The surface that the binder covered on the target, a DUF4154 domain-containing protein from Azospira, was built from helices, strands and the loops beside them. It offered aliphatic and aromatic side chains interspersed with polar and charged ones. The binder was a minibinder of 63 residues.

Target sequence: MRRCLLLLCCWPLWALANPPSEAAVKAALVANLANYAEWGEGNWSVRHTLICVAGRGPVVDSLLALDSQTLLGRRIGVSPRSRPAEARDCQVLFLGDAPGRSQGDWDLEWTQALATAPVLTVCEGEDLVSQGCMVGLAREGTQVAFDVNLAALRRANIRLSAHLLRLARTIYGRPR

Starting binder sequence: MISYLRFLLKLFVDMLKDAKEEGNEEEIRKIVKDAEEFLRLFGGASDEEDREWFINEVKKILR

Backbone model:
């Protein structure tokens, strides 16, 4: 009995030393996108970033945990949205797991409704273009990666910094 | 295992390289401050290898 108790006590200490979860890293990336993006006609607040979340999942949960924190000189607000029309005031919108629906249909409903709105849309998955998202979070081996759709960004009059674009895995919609 | 910290630290290294080449000392200070805040908020003890890599890259750039 004493040996089992000692093993249990040691185990939690090693678990606390583990690196942050994939969801936590993805959430950190999403939360910092506003520092590397420019919205065209000056709808941008330098002191506040409103991040909206739609749907469910561990990245949504990790983002909600960042609400009311200050990151890189900006106050972060994280707010859920139930319908695409409610997201037009968001600077960044993260699309999580669809609640009881086809993921592709749900993603496309949101991104079509916001296609020309000054809202930076972020989703997960490999089909960034078919989902209509501007930024897609993905996994590449043992690392988090992201893809960018420049055509979608242009339609919304949003630009990403060259530094961020250099780190993108794939860039879609380059001008000729 | 996923190397989360190294990915985001590369962004700061890339920005520092450009700021150093431009001689923009104010931007260098801002980037270093932002990187330190990022490491405080998102870094962990198990990421020591990535932290050492980042410190060494910063030293090379700012030399």
């Amino acid at each position: 009995m004493r040996r089992c108790l000692l093993l249990l006590c040691c185990w939690p200490l090693w678990a606390l030393a583990n690196p942050p979860s994939e969801a936590a890293v993805k959430a950190a990336l999403v939360a910092n996108l506003a520092n590397y993006a420019e919205w065209g006609e000056g709808n941008w607040s330098v002191r506040h970033t409103l991040i909206c979340v739609a749907g469910r999942g561990p990245v949504v949960d990790s983002l909600l945990a960042l609400d009311s924190q200050t990151l890189l000189g900006r106050r972060i607000g994280v707010s859920p949205r139930s319908r695409p029309a409610e997201a037009r005031d968001c600077q960044v919108l993260f699309l999580g797991d669809a609640p009881g629906r086809s993921q592709g249909d749900w993603d496309l409903e949101w991104t079509q409704a916001l296609a020309t709105a000054p809202v930076l849309t972020v989703c997960e998955g490999e089909d960034l273009v078919s989902q209509g998202c501007m930024v897609g979070l993905a996994r590449e081996g043992t690392q988090v990666a992201f893809d960018v759709n420049l055509a979608a960004l242009r339609r919304a009059n949003i630009r990403l910094s060259a530094h961020l674009l250099r780190l993108a895995r794939t860039i879609y919609g380059r001008p000729r | 295992m996923i190397s989360y910290l190294r990915f985001l630290l590369k962004l700061f290294v890339d920005m520092l390289k450009d700021a150093k080449e431009e001689g923009n000392e104010e931007e260098i200070r801002k980037i270093v401050k932002d990187a330190e805040e990022f490491l405080r908020l998102f870094g962990g003890a198990s990421d020591e290898e990535d932290r050492e890599w980042f410190i060494n890259e910063v030293k090379k750039i700012l030399r």

All structures and binding effects described here came from computation, and none was measured. Each mutant was made from the best design so far, called the incumbent, and compared with it. The first incumbent was the starting design, which could not be placed reliably on the target.

## Mutant 1: L41M and F42Y

With L41M and F42Y, the binder ended up with about the same predicted binding as before. Both swaps lay in its second helix, where one made a hydrophobic side chain more flexible and the other added a hydroxyl to a ring. The mutant's position on the target remained uncertain, so no contacts could be assigned, and the starting design stayed the incumbent.

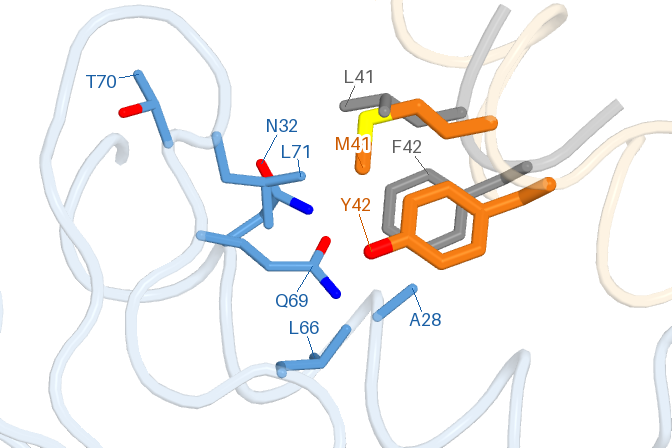
Binder swaps L41M and F42Y near target Ala28, Asn32 and Leu71, with old side chains in gray, new ones in orange and target residues in blue. These views use one predicted model apiece and draw its polar contacts as dashes; the text counts only contacts that most of the models share.

## Mutant 2: L11I and D47E

The L11I and D47E swaps seemed to do little to predicted binding. In the binder's first helix, Ile11 lay against the target's Tyr36 and Leu167, reasonable partners for a hydrophobic side chain. The binder's Glu47, in a loop, found no consistent partner. The appearance of contacts in a model did not by itself amount to an improvement, and neither swap was kept.

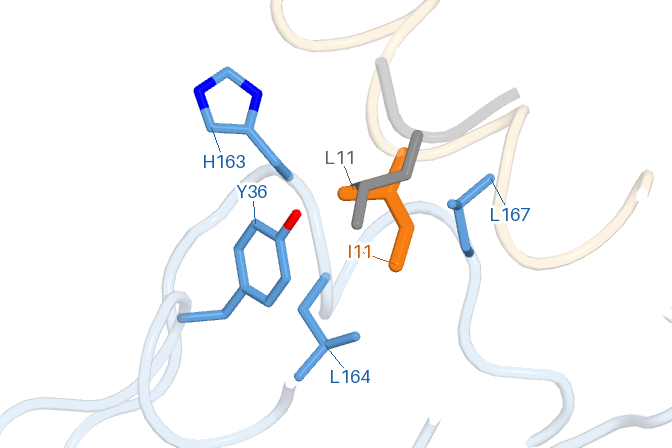
Binder swap L11I beside target Tyr36, His163, Leu164 and Leu167.

## Mutant 3: M1F

Set against the incumbent, M1F was predicted to be roughly equivalent. The new ring at the binder's amino terminus made no lasting contact with the target. A chain end is often mobile, and extra hydrophobic surface probably offered little without somewhere to settle. Met1 was retained.

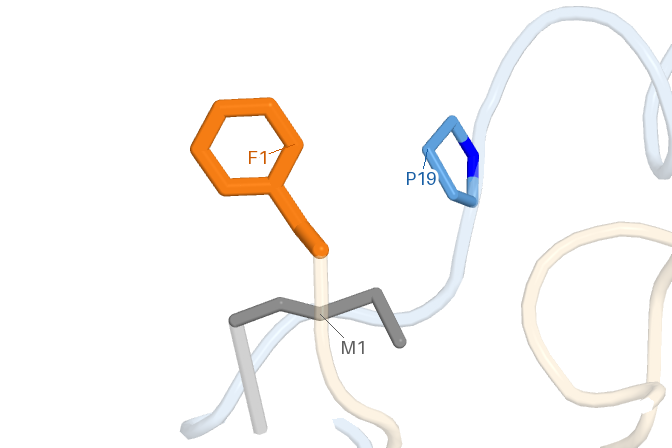
Binder swap M1F with target Pro19.

## Mutant 4: S3F and F42Y

For S3F and F42Y, the predicted consequence for complex formation was a gain. The binder now took up a defined position. In its amino-terminal loop, Phe3 rested against the target's Glu22, Arg139, Thr142, Gln143 and Val144, while the binder's Tyr42 met the target's Ala28.

Even charged and polar side chains have carbon-rich stems, which a ring can cover far better than a small serine. Since F42Y had brought no gain alongside L41M, Phe3 was a plausible contributor, but it was never tested alone. Both swaps were carried into the new incumbent.

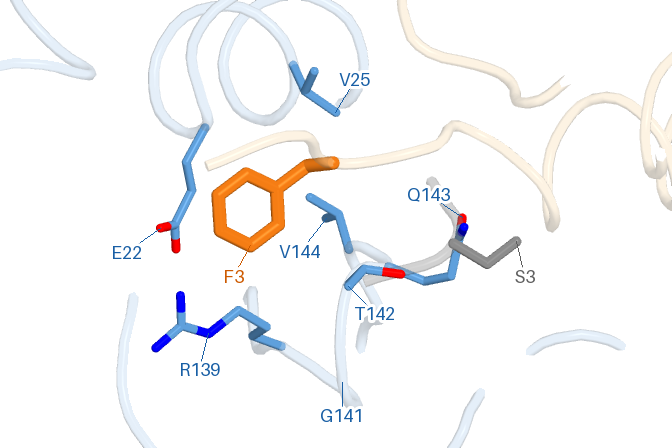
Binder swap S3F among target Glu22, Arg139, Thr142, Gln143 and Val144, with the old binder laid onto the new pose.

## Mutant 5: L11R

Relative to the incumbent, L11R greatly weakened the predicted association. The binder's Leu11 had nestled among the target's Tyr36, His163, Leu164 and Leu167; with arginine there, the binder could no longer be placed with confidence. Burying a long, charged side chain in this largely hydrophobic patch would have stripped it of water with little compensation, a likely reason for the loss. Leu11 stayed.

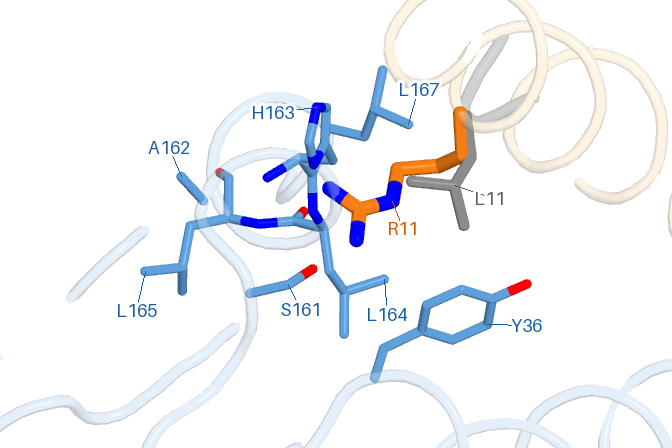
Binder swap L11R near target Tyr36, His163, Leu164 and Leu167, with the mutant laid onto the incumbent's pose.

## Mutant 6: K10F and M15T

As for K10F and M15T, the binder ended up binding worse in the prediction. Both lay in its first helix. Phe10 touched the target's Leu167, just as Lys10 had. The binder's Met15 had reached the target's Tyr36 and His163, but the shorter Thr15 reached only the histidine. That lost contact, or threonine's poorer fit to a helix, may have mattered, although the phenylalanine could also have been responsible. The pair was discarded.

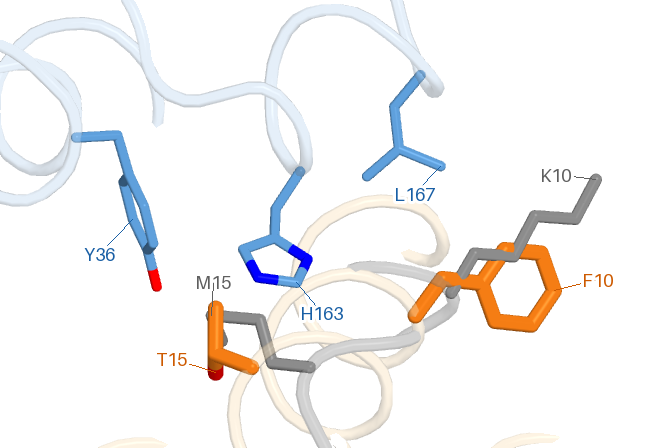
Binder swaps K10F and M15T beside target Tyr36, His163 and Leu167.

## Mutant 7: F3L and F7Y

The F3L and F7Y swaps seemed to hurt predicted binding, and the mutant's placement became uncertain. The binder's Phe3 had covered the patch around target Glu22 and Arg139, while its Phe7, in the first helix, had met target Leu29 and Phe146. Leucine may have lacked the reach needed at position 3, or tyrosine may have pushed a hydroxyl into nonpolar surroundings at position 7. The two effects could not be separated, and the incumbent stood.

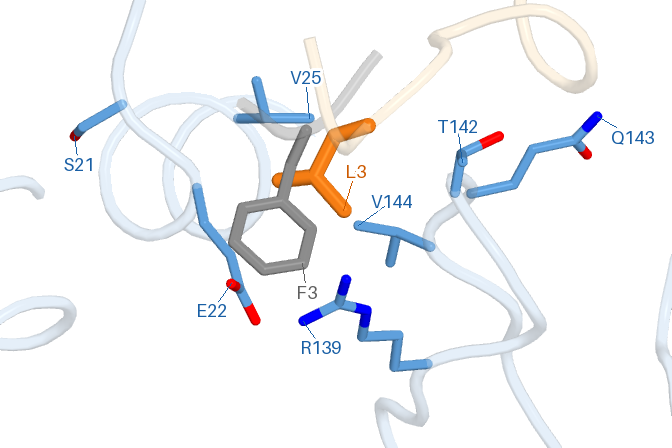
Binder swap F3L among target Glu22, Val25, Arg139, Thr142, Gln143 and Val144.

## Mutant 8: F12L and Y42Q

Compared with the incumbent, the mutant carrying F12L and Y42Q was predicted to be worse. Binder position 12 only grazed the target's Tyr36 with either side chain. At binder position 42, the ring's contact with target Ala28 gave way to glancing contacts with Ala28, Asn32 and Leu71.

Elsewhere, the binder's Phe7 gained contact with target Leu164 and Leu167, and its Tyr4 lost contact with target Gln143, suggesting a shift in the fit. Removing either ring might have loosened the interface or the binder's own core. Neither swap was kept.

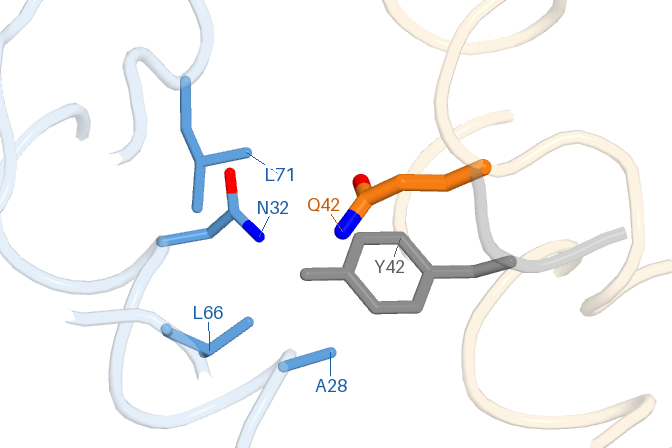
Binder swap Y42Q near target Ala28, Asn32, Leu66 and Leu71.

## Mutant 9: A35M and F54R

The predicted consequence of A35M and F54R was a large loss, leaving no dependable model of the complex. Neither Ala35, in the binder's second helix, nor Phe54, in its third, had been in steady contact with the target, so interface contacts did not explain the result. A bulkier residue at one site or a charge at the other may have disturbed the binder's fold. The incumbent was unchanged.

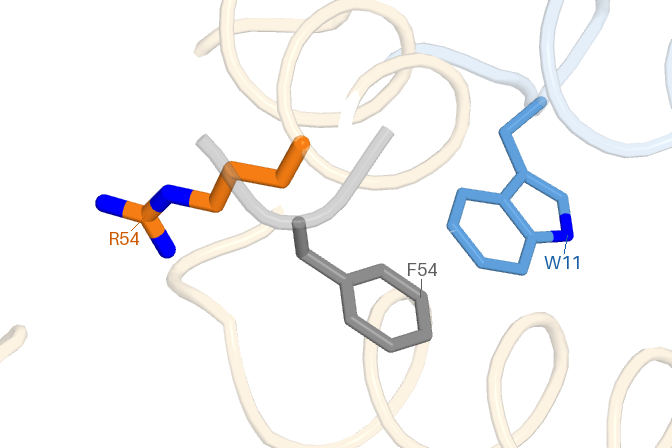
Binder swap F54R with target Trp11, the mutant laid onto the incumbent's pose.

## Mutant 10: M15Q and D50Q

Relative to the incumbent, M15Q and D50Q weakened the predicted association and left the binder's placement unresolved. Its Met15 had lain against target Tyr36 and His163, whereas its Asp50, in the third helix, had only brushed target Gln143. Glutamine has roughly methionine's length but a polar tip, which may have suited those rings less well. Both polar replacements of Met15 had now accompanied losses, though each came with another swap. This pair was also dropped.

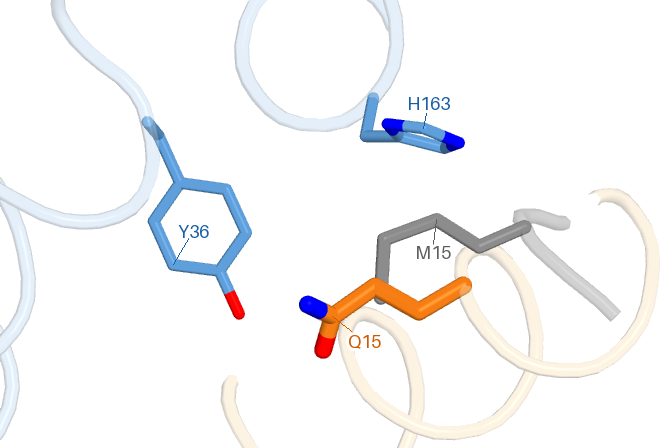
Binder swap M15Q beside target Tyr36 and His163.

## Mutant 11: S46I

With S46I, the binder ended up with better predicted binding. In a binder loop, Ser46 had skimmed the target's Trp14, and Ile46 instead skimmed the target's Trp11. So faint a contact hardly explained the gain.

Elsewhere, the binder's Tyr4 lost its contact with target Gln143 but formed a backbone-to-backbone hydrogen bond with target Val144. The swap may therefore have acted indirectly, seating the binder's amino-terminal loop better against the target strand. This mutant became the incumbent.

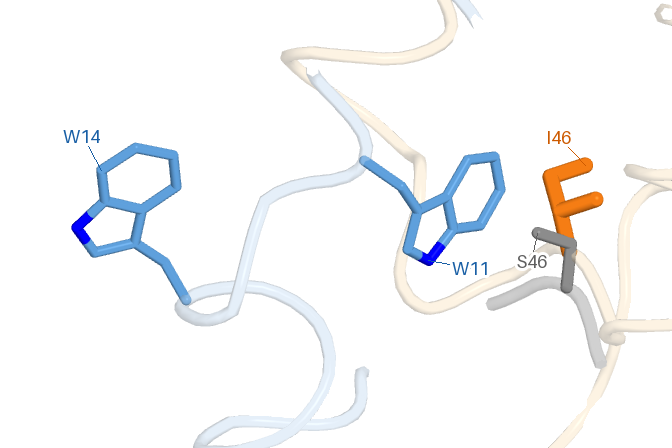
Binder swap S46I near target Trp11 and Trp14.

## Mutant 12: F3M and D14S

The F3M and D14S swaps seemed to help predicted binding. Like the phenylalanine before it, the binder's Met3 touched target Glu22, Val25 and Arg139, but it exchanged Thr142 for Lys26 and Val144. A flexible chain may have followed this uneven surface more closely than a ring.

In the binder's first helix, Asp14 had touched target His163 and formed a salt bridge with target Arg166. Ser14 stayed against the histidine and hydrogen-bonded to both residues. The salt bridge was thus dispensable in this combination, although neither swap could claim the gain alone. Both were carried forward.

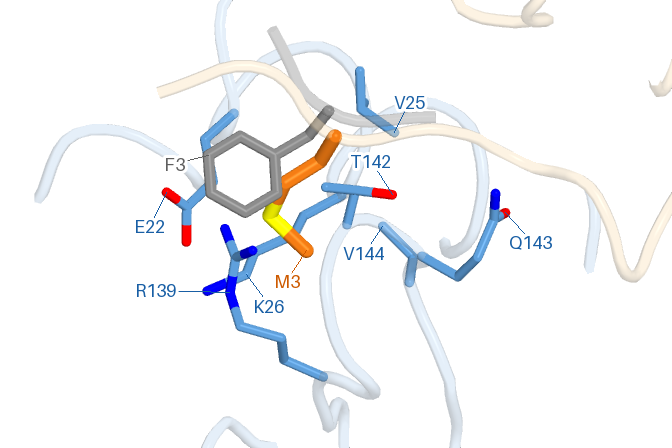
Binder swap F3M among target Glu22, Val25, Lys26, Arg139 and Val144.

## Mutant 13: R6Q

Set against the incumbent, R6Q was predicted to be far worse. Arg6, at the start of the binder's first helix, had lain against target Gln143 and made a backbone hydrogen bond to it. Gln6 kept no stable contact, and the binder's Met3 also lost touch with target Lys26. Arginine's long side chain probably helped hold this stretch in position, which would explain how a side-chain swap could cost a backbone interaction. Arg6 was retained.

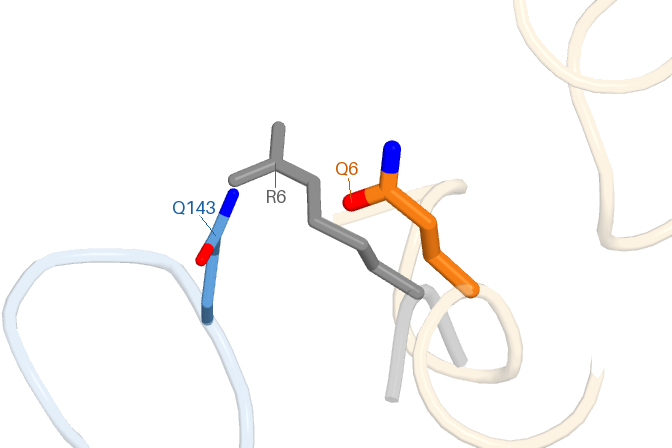
Binder swap R6Q beside target Gln143.

## Mutant 14: F7L

For F7L, the predicted consequence for complex formation was a gain. The binder's Leu7 preserved the contacts with target Leu29 and Phe146 and added one with Val144. A smaller, branched side chain apparently fitted this hydrophobic site better than a flat ring. That reading also agreed with the earlier loss when the larger, more polar tyrosine was tried alongside F3L. Leu7 joined the incumbent.

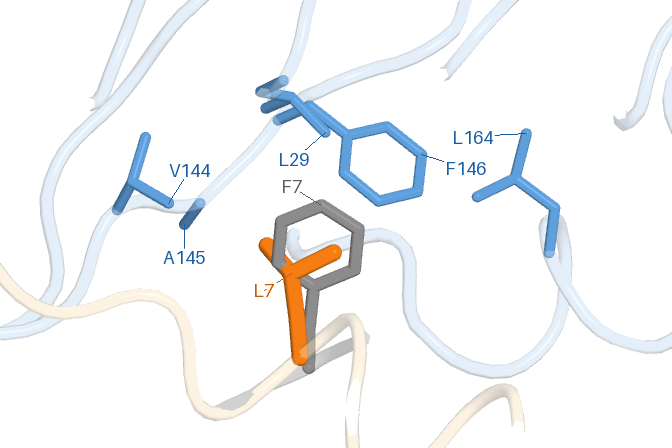
Binder swap F7L among target Leu29, Val144, Phe146 and Leu164.

## Mutant 15: L11F

Relative to the incumbent, L11F sharply weakened the predicted association. The binder's Leu11 had fitted among target Tyr36, His163, Leu164 and Leu167, but the phenylalanine mutant had no reliable placement. Hydrophobicity alone was evidently insufficient. Arginine and phenylalanine are both bulkier than leucine, while the similarly sized isoleucine had made little difference in the poorly placed starting design, so limited room was a reasonable inference. Leu11 was kept.

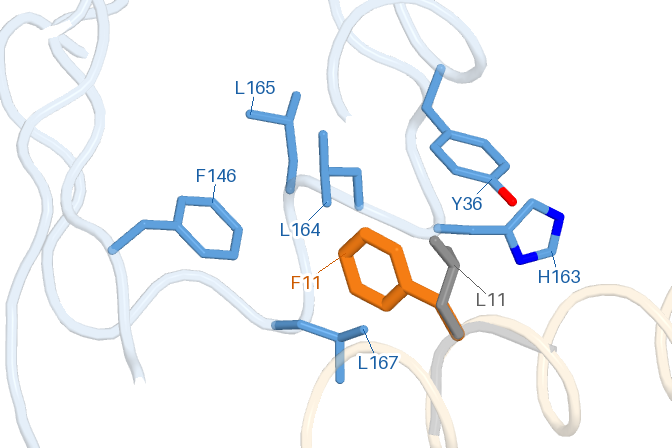
Binder swap L11F near target Tyr36, His163, Leu164 and Leu167, with the mutant laid onto the incumbent's pose.

## Mutant 16: L41V and Y42F

As for L41V and Y42F, the binder was predicted to bind about as well as before. Its Val41 gave up leucine's marginal contact with target Leu71, while its Phe42 kept the contact with Ala28 and reached Leu71 as well. The binder's Leu5 also gained target Ala28, and its Tyr4 lost contact with target Thr142. These small exchanges may have balanced out, and the hydroxyl at position 42 appeared unnecessary in this pairing. The incumbent remained.

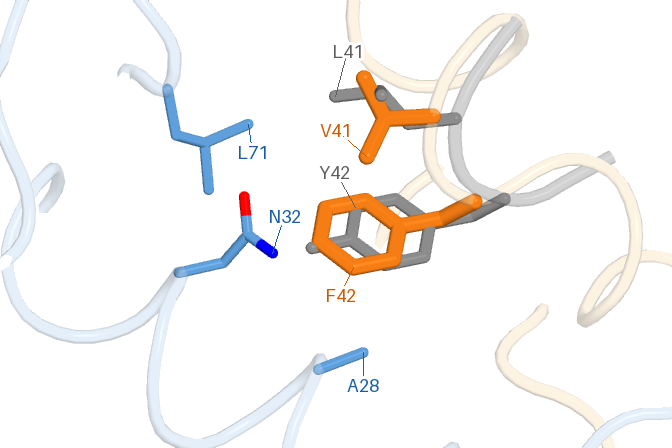
Binder swaps L41V and Y42F near target Ala28, Asn32 and Leu71.

## The resulting design

The best design was mutant 14, which differed from the start by S3M, F7L, D14S, F42Y and S46I. It was predicted to bind far better than the starting design, with a confidently modelled interface.

Final binder sequence: MIMYLRLLLKLFVSMLKDAKEEGNEEEIRKIVKDAEEFLRLYGGAIDEEDREWFINEVKKILR

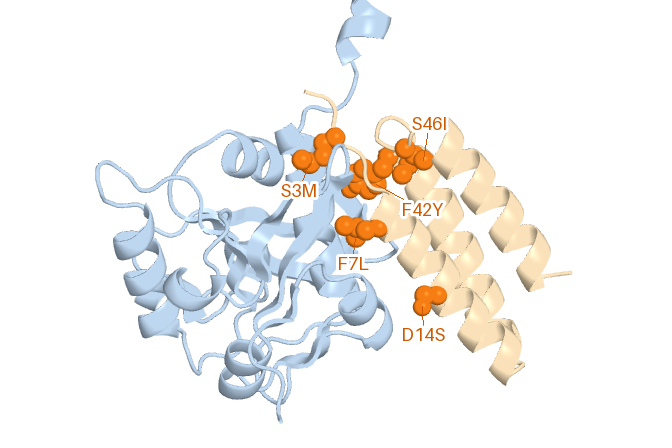
The whole final complex, with the target in pale blue, the binder in pale orange and side chains that differ from the start as orange spheres.

## What the predictions favored

The binder's amino-terminal loop and first helix carried most of the interface. The predictions favored leucine at binder position 7, against target Leu29, Val144 and Phe146, and at position 11, against target Tyr36, His163, Leu164 and Leu167. They also favored the binder's Arg6 beside target Gln143, next to the backbone hydrogen bonds from binder Tyr4 to target Thr142 and Val144. Isoleucine was preferred to serine at binder position 46, perhaps for an indirect reason.

Evidence from paired swaps was less certain. It pointed to a long nonpolar side chain such as methionine at binder positions 3 and 15, a small hydrogen-bonding residue at 14 facing target His163 and Arg166, and an aromatic ring at 42 over target Ala28. The binder's Asp18, Glu37 and Asp50 added modelled hydrogen bonds to target His163, the Leu72 backbone and Gln143, respectively, though none was tested alone.

The clearest things to avoid were a bulky or charged residue at binder position 11, glutamine in place of Arg6, and the combination of A35M and F54R away from the interface. Overall, the predictions favored hydrophobic side chains sized to their sites, bordered by well-placed hydrogen bonds.